# Substitutions in a nanobody designed against RuvC

The target is the crossover junction endodeoxyribonuclease RuvC from Pseudomonadota.

Target sequence: MAAPIRILGLDPGLRKTGWGIILSEGSKLGFVACGCVESDEKRTLAERLRQLHDGLAGVIAAWTPDEAAVEETFVNRDPQSALKLGQARGIALVVPALAGLSVAEYAANLVKKTVVGVGHADKKQVQMMIRVLLPKAETTSADAADALAVAICHAQHRGMRNLAVQMRAGGSPV

Starting nanobody, numbered sequentially along the chain: QVQLVETGGGLVQPGGSLRLSCTASGFTGEAVYETWYRQAPGKQRELVAVISSSGSDKNYTDSVRGRFTISRDNTKNMVYLQMNSLKPEDTAVYYCNVFRTGSWGQGTQVTVSS

The two are predicted to dock like this:
Amino acid sequence: MAAPIRILGLDPGLRKTGWGIILSEGSKLGFVACGCVESDEKRTLAERLRQLHDGLAGVIAAWTPDEAAVEETFVNRDPQSALKLGQARGIALVVPALAGLSVAEYAANLVKKTVVGVGHADKKQVQMMIRVLLPKAETTSADAADALAVAICHAQHRGMRNLAVQMRAGGSPV
Amino acid sequence: QVQLVETGGGLVQPGGSLRLSCTASGFTGEAVYETWYRQAPGKQRELVAVISSSGSDKNYTDSVRGRFTISRDNTKNMVYLQMNSLKPEDTAVYYCNVFRTGSWGQGTQVTVSS
Repeated sequence: MAAPIRILGLDPGLRKTGWGIILSEGSKLGFVACGCVESDEKRTLAERLRQLHDGLAGVIAAWTPDEAAVEETFVNRDPQSALKLGQARGIALVVPALAGLSVAEYAANLVKKTVVGVGHADKKQVQMMIRVLLPKAETTSADAADALAVAICHAQHRGMRNLAVQMRAGGSPV
Repeated sequence: QVQLVETGGGLVQPGGSLRLSCTASGFTGEAVYETWYRQAPGKQRELVAVISSSGSDKNYTDSVRGRFTISRDNTKNMVYLQMNSLKPEDTAVYYCNVFRTGSWGQGTQVTVSS
């Protein structure tokens, strides 16, 4: 039997970063916690990024995940929105890395394909699947549901990713 | 290797009923959930219904809610889709799938026509 692990999924955003934690044991999935970390729109960018940093660090301290997963962002937006999202995503990557967690990244269509079975799924279909997969999370917000979906995607794909990491750590002579 | 076989499709008049069956073989793990999808000609495959491995949690897309029922028999590794009050818009190839597999069956054709 596979050892149980806690997976932190992250849905980055400067105003709100969604987070969700699941327990993964073999094929079984369990809900642990979810929520959002927010920043104050009235603060400077540096302070907003600090708020996101501190909030995510608090989530990690409170819930002790073993691995982290972050949704990749497609930057098909105006330059200012794309920049702000990239900055928030940087925090979502670095905070779990500083806590010593492995950090995997997943494309949005892979997350949807994993959870719903089709890559063009909408947010309502993701929420439908989350309610079946994680019944105790039924009242979860859309942002938290997206973060839980990222965590589920990681649970599905972590086996191949961990093998690839082990092969790189074993090293080939150069 | 998981092999998925869908059965129970056919031609039916509007308002009629069909019961689809999904048999999974070669599966050595416990499924997290099982799903039914459909693909109409010229359209993308879409979600229809989902059921948890225990059978206690179910959900449906809005266009079939109240008309279709998903169920499972874990002793036989079978999942069913009971389709009632069928409409011409339900015409499609229907596929089942199991979470954590990358395989699709050939599907079963459902045609609703007067």

Nothing was tested at the bench, so all structures and effects on binding are a model's predictions.

## Positions across the CDR loops

The first variant, V50M/R100N, changed the nanobody's CDR2 and CDR3. The starting design could not be placed reliably on RuvC, so neither old residue had known contacts. The variant came out behind in the prediction. Its placement was also uncertain, leaving no structural explanation.

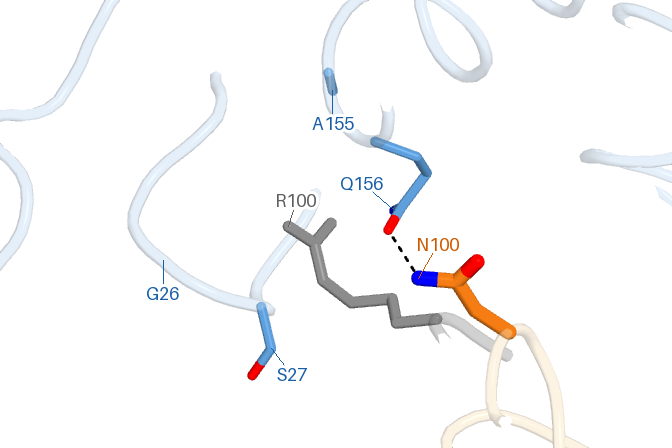
R100N is shown near target G26, S27, A155 and Q156, with the old side chain gray, the new one orange and the target's residues blue. The close-ups each come from a single predicted structure, whose polar contacts are dashed; a bond that most other predictions lack is treated as absent in the text.

S52F replaced a small polar CDR2 residue, likewise without known partners, with an aromatic ring. The result was expected to be a weaker binder than the start. The ring could not be assigned any contacts.

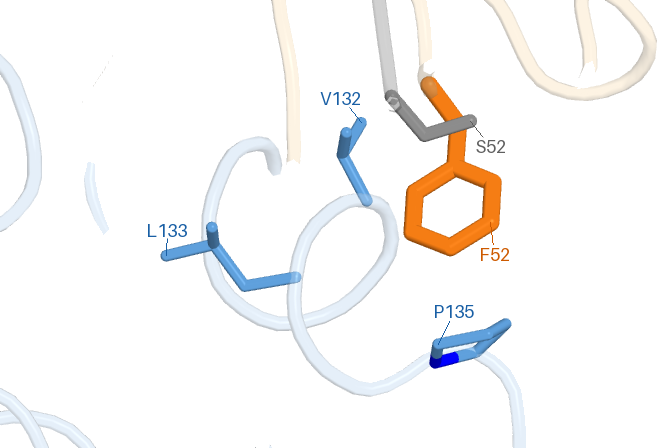
S52F is shown with target V132, L133 and P135.

N59K put a positive charge in CDR2, where the partners of the neutral amide were unknown. The prediction placed it behind the start, again without a dependable model of the complex.

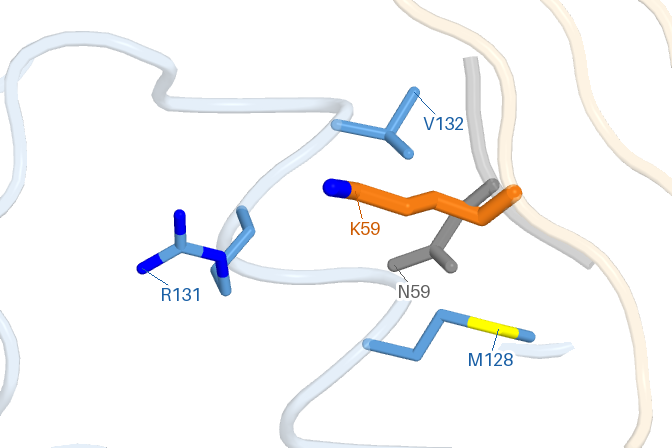
N59K is shown with target M128, R131 and V132.

F99A/R100L removed a ring and a charge from adjacent CDR3 residues whose contacts were still undefined. Weaker binding was predicted. With the orientation unresolved, the effects of the two substitutions could not be separated.

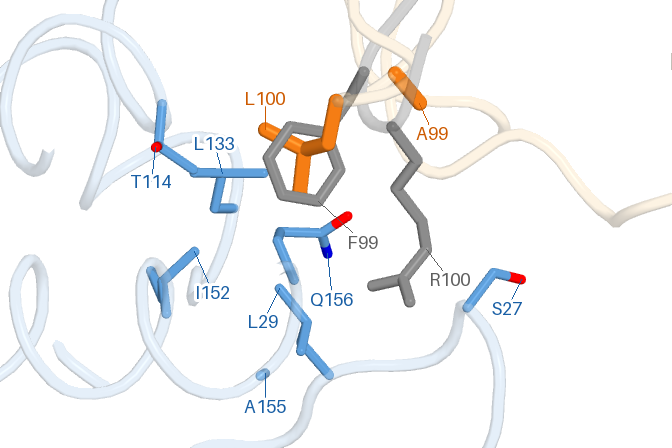
F99A/R100L is shown with target S27, L29, T114, L133, I152, A155 and Q156.

E30Y/R100K exchanged an acid in CDR1 for an aromatic residue and kept the positive charge in CDR3. Neither original residue had an established partner. This pair came out behind in the prediction, and its position on RuvC stayed unclear.

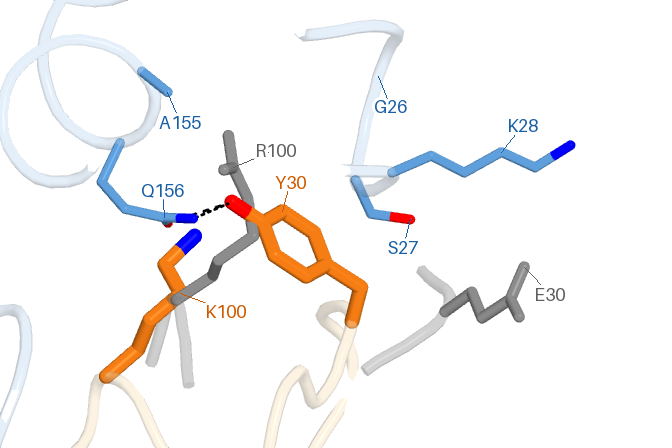
E30Y/R100K is shown with target G26, S27, K28, A155 and Q156.

N59T/T101D altered two polar residues without known contacts, one in CDR2 and one in CDR3. It was expected to be a weaker binder, so the starting sequence remained the best design so far. No trustworthy structure emerged to say why.

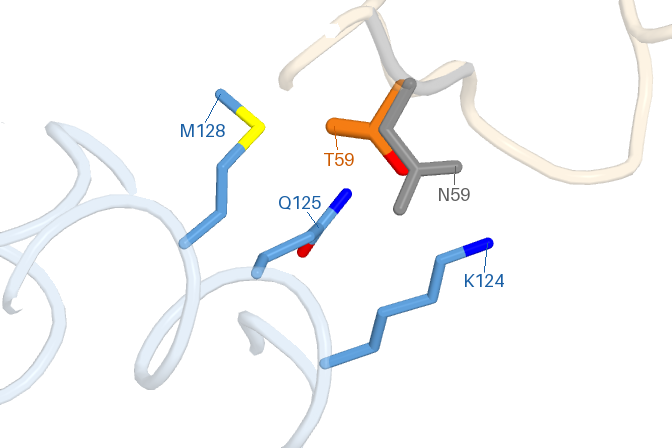
N59T is shown with target K124, Q125 and M128, the old binder laid onto the new pose.

## CDR3 and CDR2

T101Q on its own replaced the CDR3 threonine, whose surroundings were undetermined, with a longer, neutral amide. It came out far ahead in the prediction and became the best design so far. The nanobody now had a defined place on RuvC, yet Q101 itself made no consistent contact with the target. The contacts therefore do not explain the gain, which may have been indirect, perhaps through the conformation of the loop.

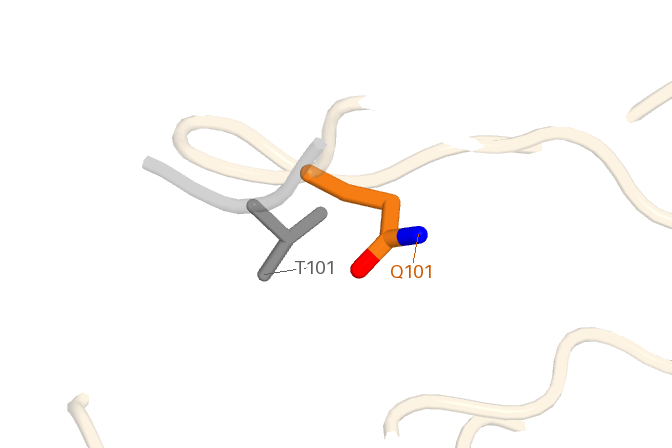
T101Q is shown in close-up, with no target residue near enough to be drawn.

N59D/R100L was built on T101Q. The nanobody's N59 had rested against target M128 and hydrogen-bonded to its backbone, while R100 had touched target Q156. The prediction put this variant behind T101Q.

D59 stayed against M128 and traded the hydrogen bond for a salt bridge with target R131, and L100 still reached Q156. Elsewhere, binder V50 met M128, but binder V32 left target S27 and binder Y33 lost its hydrogen bond to the backbone of target T114. Those losses may have outweighed the salt bridge, although neither substitution can be singled out.

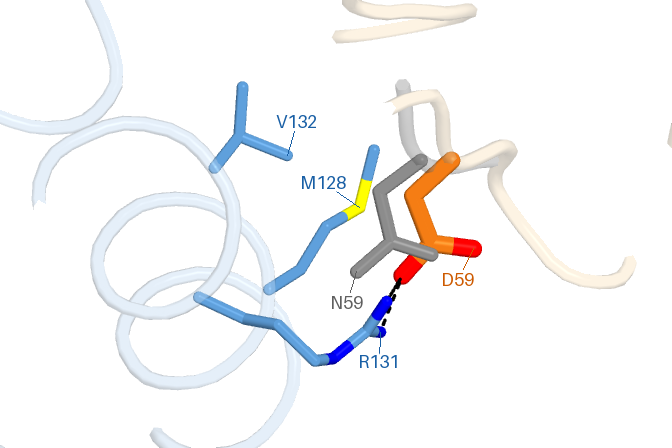
N59D is shown with target M128, R131 and V132.

S52H/R100L, also built on T101Q, changed a CDR2 serine that only grazed target V132, together with the arginine beside target Q156. It was expected to be a far weaker binder. The complex could no longer be modelled reliably, so no new contacts were available to account for the drop.

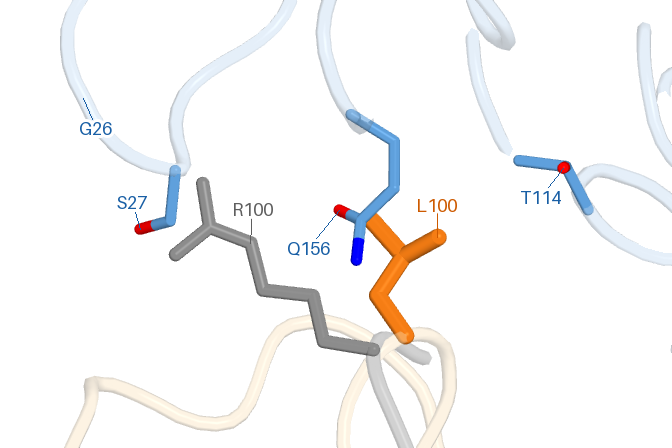
R100L is shown with target G26, S27, T114 and Q156.

## CDR1 and the target's helices

Y33V shortened a CDR1 residue of the T101Q design. The tyrosine had hydrogen-bonded to the backbone of target T114 and V115 and lain against target M129 and L133. The variant came out ahead in the prediction and was carried forward.

V33 gave up those hydrogen bonds and settled against target V132 and L133. Binder F99 moved from target T114 to L133, binder T61 met target M128, and the backbone of binder E30 bonded to target S27, although binder V32 lost its contact there. A compact hydrophobic residue probably suited this nonpolar helical patch and let its neighbors fit better. Hydrogen bonds need not be worth keeping, since the groups that form them must first give up their bonds to water.

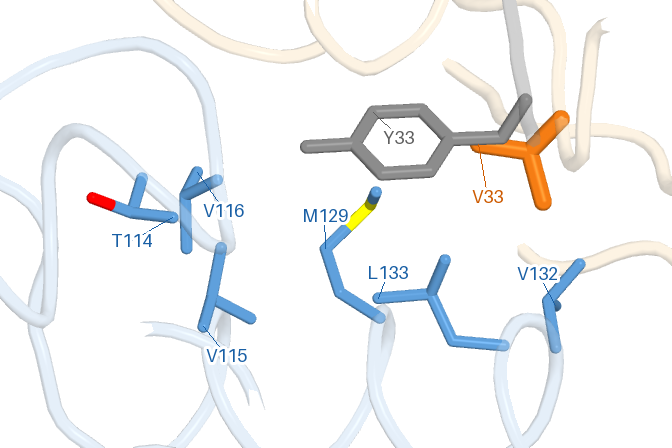
Y33V is shown with target T114, V115, V116, M129, V132 and L133.

T35R/N59D was added to Y33V/T101Q. In CDR1, T35 had touched target M129, and in CDR2, N59 still lay against target M128 and bonded to its backbone. A stronger binder was predicted, and this became the best design so far.

R35 kept the M129 contact and reached the backbone of target V115 and V116 with hydrogen bonds. Arginine is suited to both jobs, having a long aliphatic stem and a tip rich in hydrogen-bond donors. D59 again lay against M128 and paired with target R131.

Around them, binder L47 gained target Q125, binder V50 gained M128, and binder R100 bonded to the backbone of target S27. Binder E30, Y37 and T61 lost contacts with target S27, G117 and M128, respectively. The new polar interactions plausibly drove the improvement, but the credit belongs to the pair: R35 was never tested alone, and D59 had also appeared in a variant that fell behind.

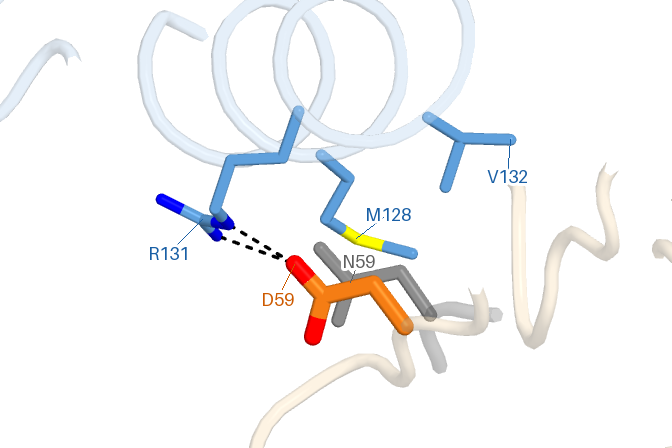
N59D is shown with target M128, R131 and V132.

## The CDR2 edge and the CDR3 contacts

S52H/R100L was tried again on this new background. Binder S52 still just brushed target V132, whereas R100 now touched target S27 and Q156 and bonded to the S27 backbone. The variant came out behind in the prediction.

H52 made fuller contact with V132, but L100 retained only Q156. At target M128, binder T61 gained a contact and V50 lost one. Leucine's side chain cannot form hydrogen bonds, which may have contributed, though the histidine could also have been responsible.

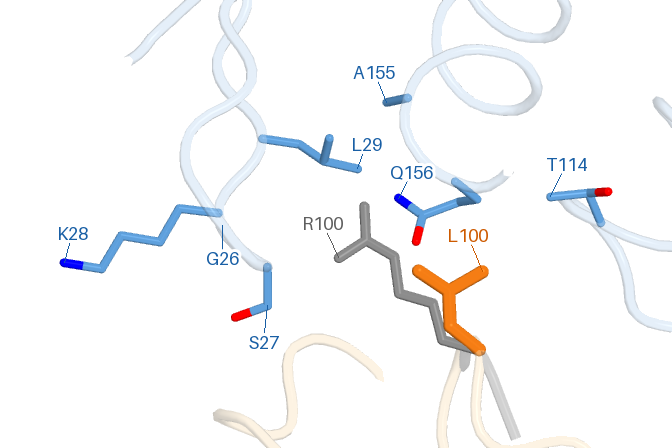
R100L is shown with target G26, S27, K28, L29, T114, A155 and Q156.

F99V changed only the CDR3 phenylalanine, which in the best design so far lay among target L29, V115, M129 and L133. Far weaker binding was expected of this variant. Valine touched only L133, while binder V50 lost target M128 and binder D57 lost target V132. The small side chain apparently could not span the hydrophobic hollow, and the disturbance spread to CDR2.

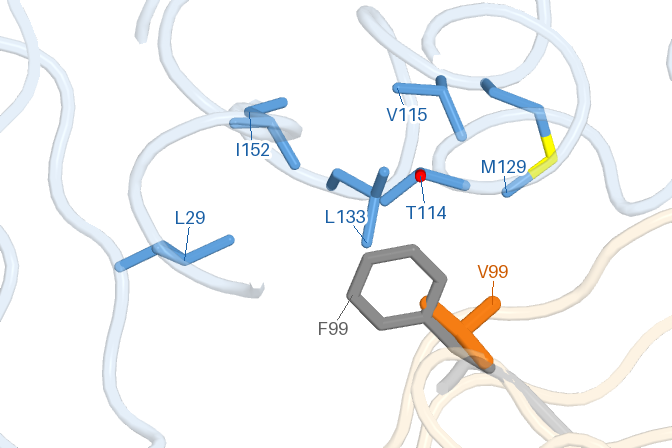
F99V is shown with target L29, T114, V115, M129, L133 and I152.

D57V/R100L removed two charges from the best design so far. D57 in CDR2 had rested against target V132 and P135, and R100 against target S27 and Q156. In the prediction, the pair finished behind.

V57 touched target R131 and V132 but not P135, and L100 again lost S27 and its hydrogen bond. Binder E30 gained a salt bridge with target K28, F99 reached target I152, and T61 replaced V50 against target M128. These additions seemingly did not cover the losses. Every variant that replaced R100 fell behind, but each carried a second substitution, so the case for arginine is only suggestive.

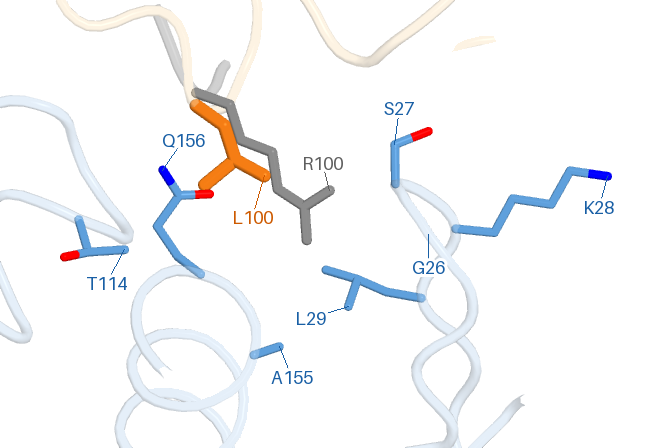
R100L is shown with target G26, S27, K28, L29, T114, A155 and Q156.

F99A, this time alone, cut the residue lying among target L29, V115, M129 and L133 down to a methyl group. It came out far behind the best design so far in the prediction. Alanine had no lasting contact with RuvC. Binder T61 gained target M128, but R35 lost its hydrogen bond to target V116 and R100 lost its bond to target S27. The ring probably both filled the hollow and helped position these arginines.

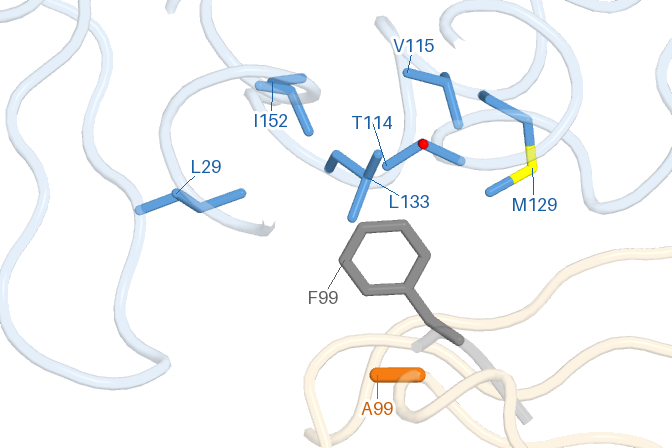
F99A is shown with target L29, T114, V115, M129, L133 and I152.

F99L put a sizeable aliphatic side chain in place of the same ring, with its contacts to target L29, V115, M129 and L133. This variant was expected to be a far weaker binder.

L99 kept none of those contacts and made only a hydrogen bond from its own backbone to target Q156. Binder E30 and Y37 regained target S27 and G117, while L47 lost target Q125 and R100 lost its bond to S27. Taken with valine and alanine, this suggests that hydrophobicity was insufficient and that the site needed the reach and flat shape of the ring.

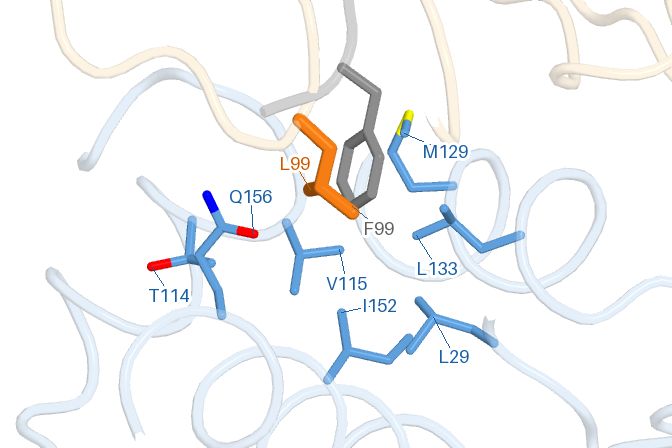
F99L is shown with target L29, T114, V115, M129, L133 and I152, along with Q156.

## The complete interface

The best design overall was Y33V/T35R/N59D/T101Q. It came out far ahead of the start in the prediction, and its interface was modelled with confidence.

Final sequence: QVQLVETGGGLVQPGGSLRLSCTASGFTGEAVVERWYRQAPGKQRELVAVISSSGSDKDYTDSVRGRFTISRDNTKNMVYLQMNSLKPEDTAVYYCNVFRQGSWGQGTQVTVSS

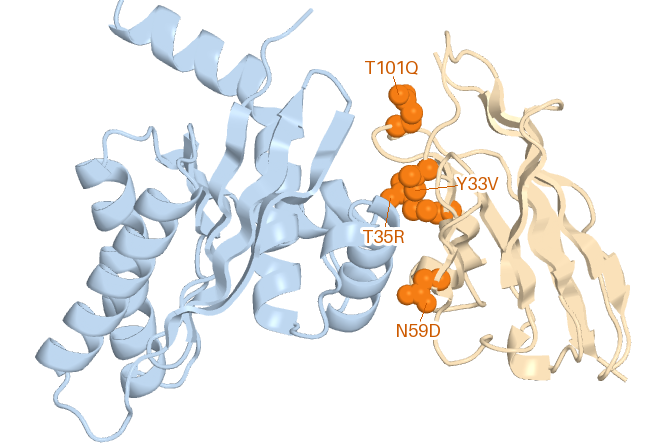
The final complex is shown with the target pale blue, the binder pale orange and the side chains that differ from the start as orange spheres.

## What RuvC wants from a binder

The predictions favor a hydrophobic center built on target L29, V115, M128, M129, V132 and L133. The clearest requirement is phenylalanine at binder position 99, with a compact valine preferred to tyrosine at 33. Binder L47 and V50 extend this nonpolar surface.

Around that center, the predictions favor matched polar groups. Binder R35, which bonds to the backbone of target V115 and V116, was favored jointly with D59, which pairs with target R131. Binder R100 bonds to the S27 backbone, and glutamine at 101 was strongly preferred to threonine despite its lack of steady contacts.

The nanobody's framework also takes part, although it was not varied. Y37 bonds to the backbone of target V116, Q44 and R45 meet target H120, and D62 pairs with target K124. Binder R65 lies near the like charge of target R131, a possible liability.

Above all, the predictions argue against smaller, nonaromatic residues at 99. More tentatively, they discourage bulky rings at 52, lysine at 59, and nonpolar replacements for D57 and R100.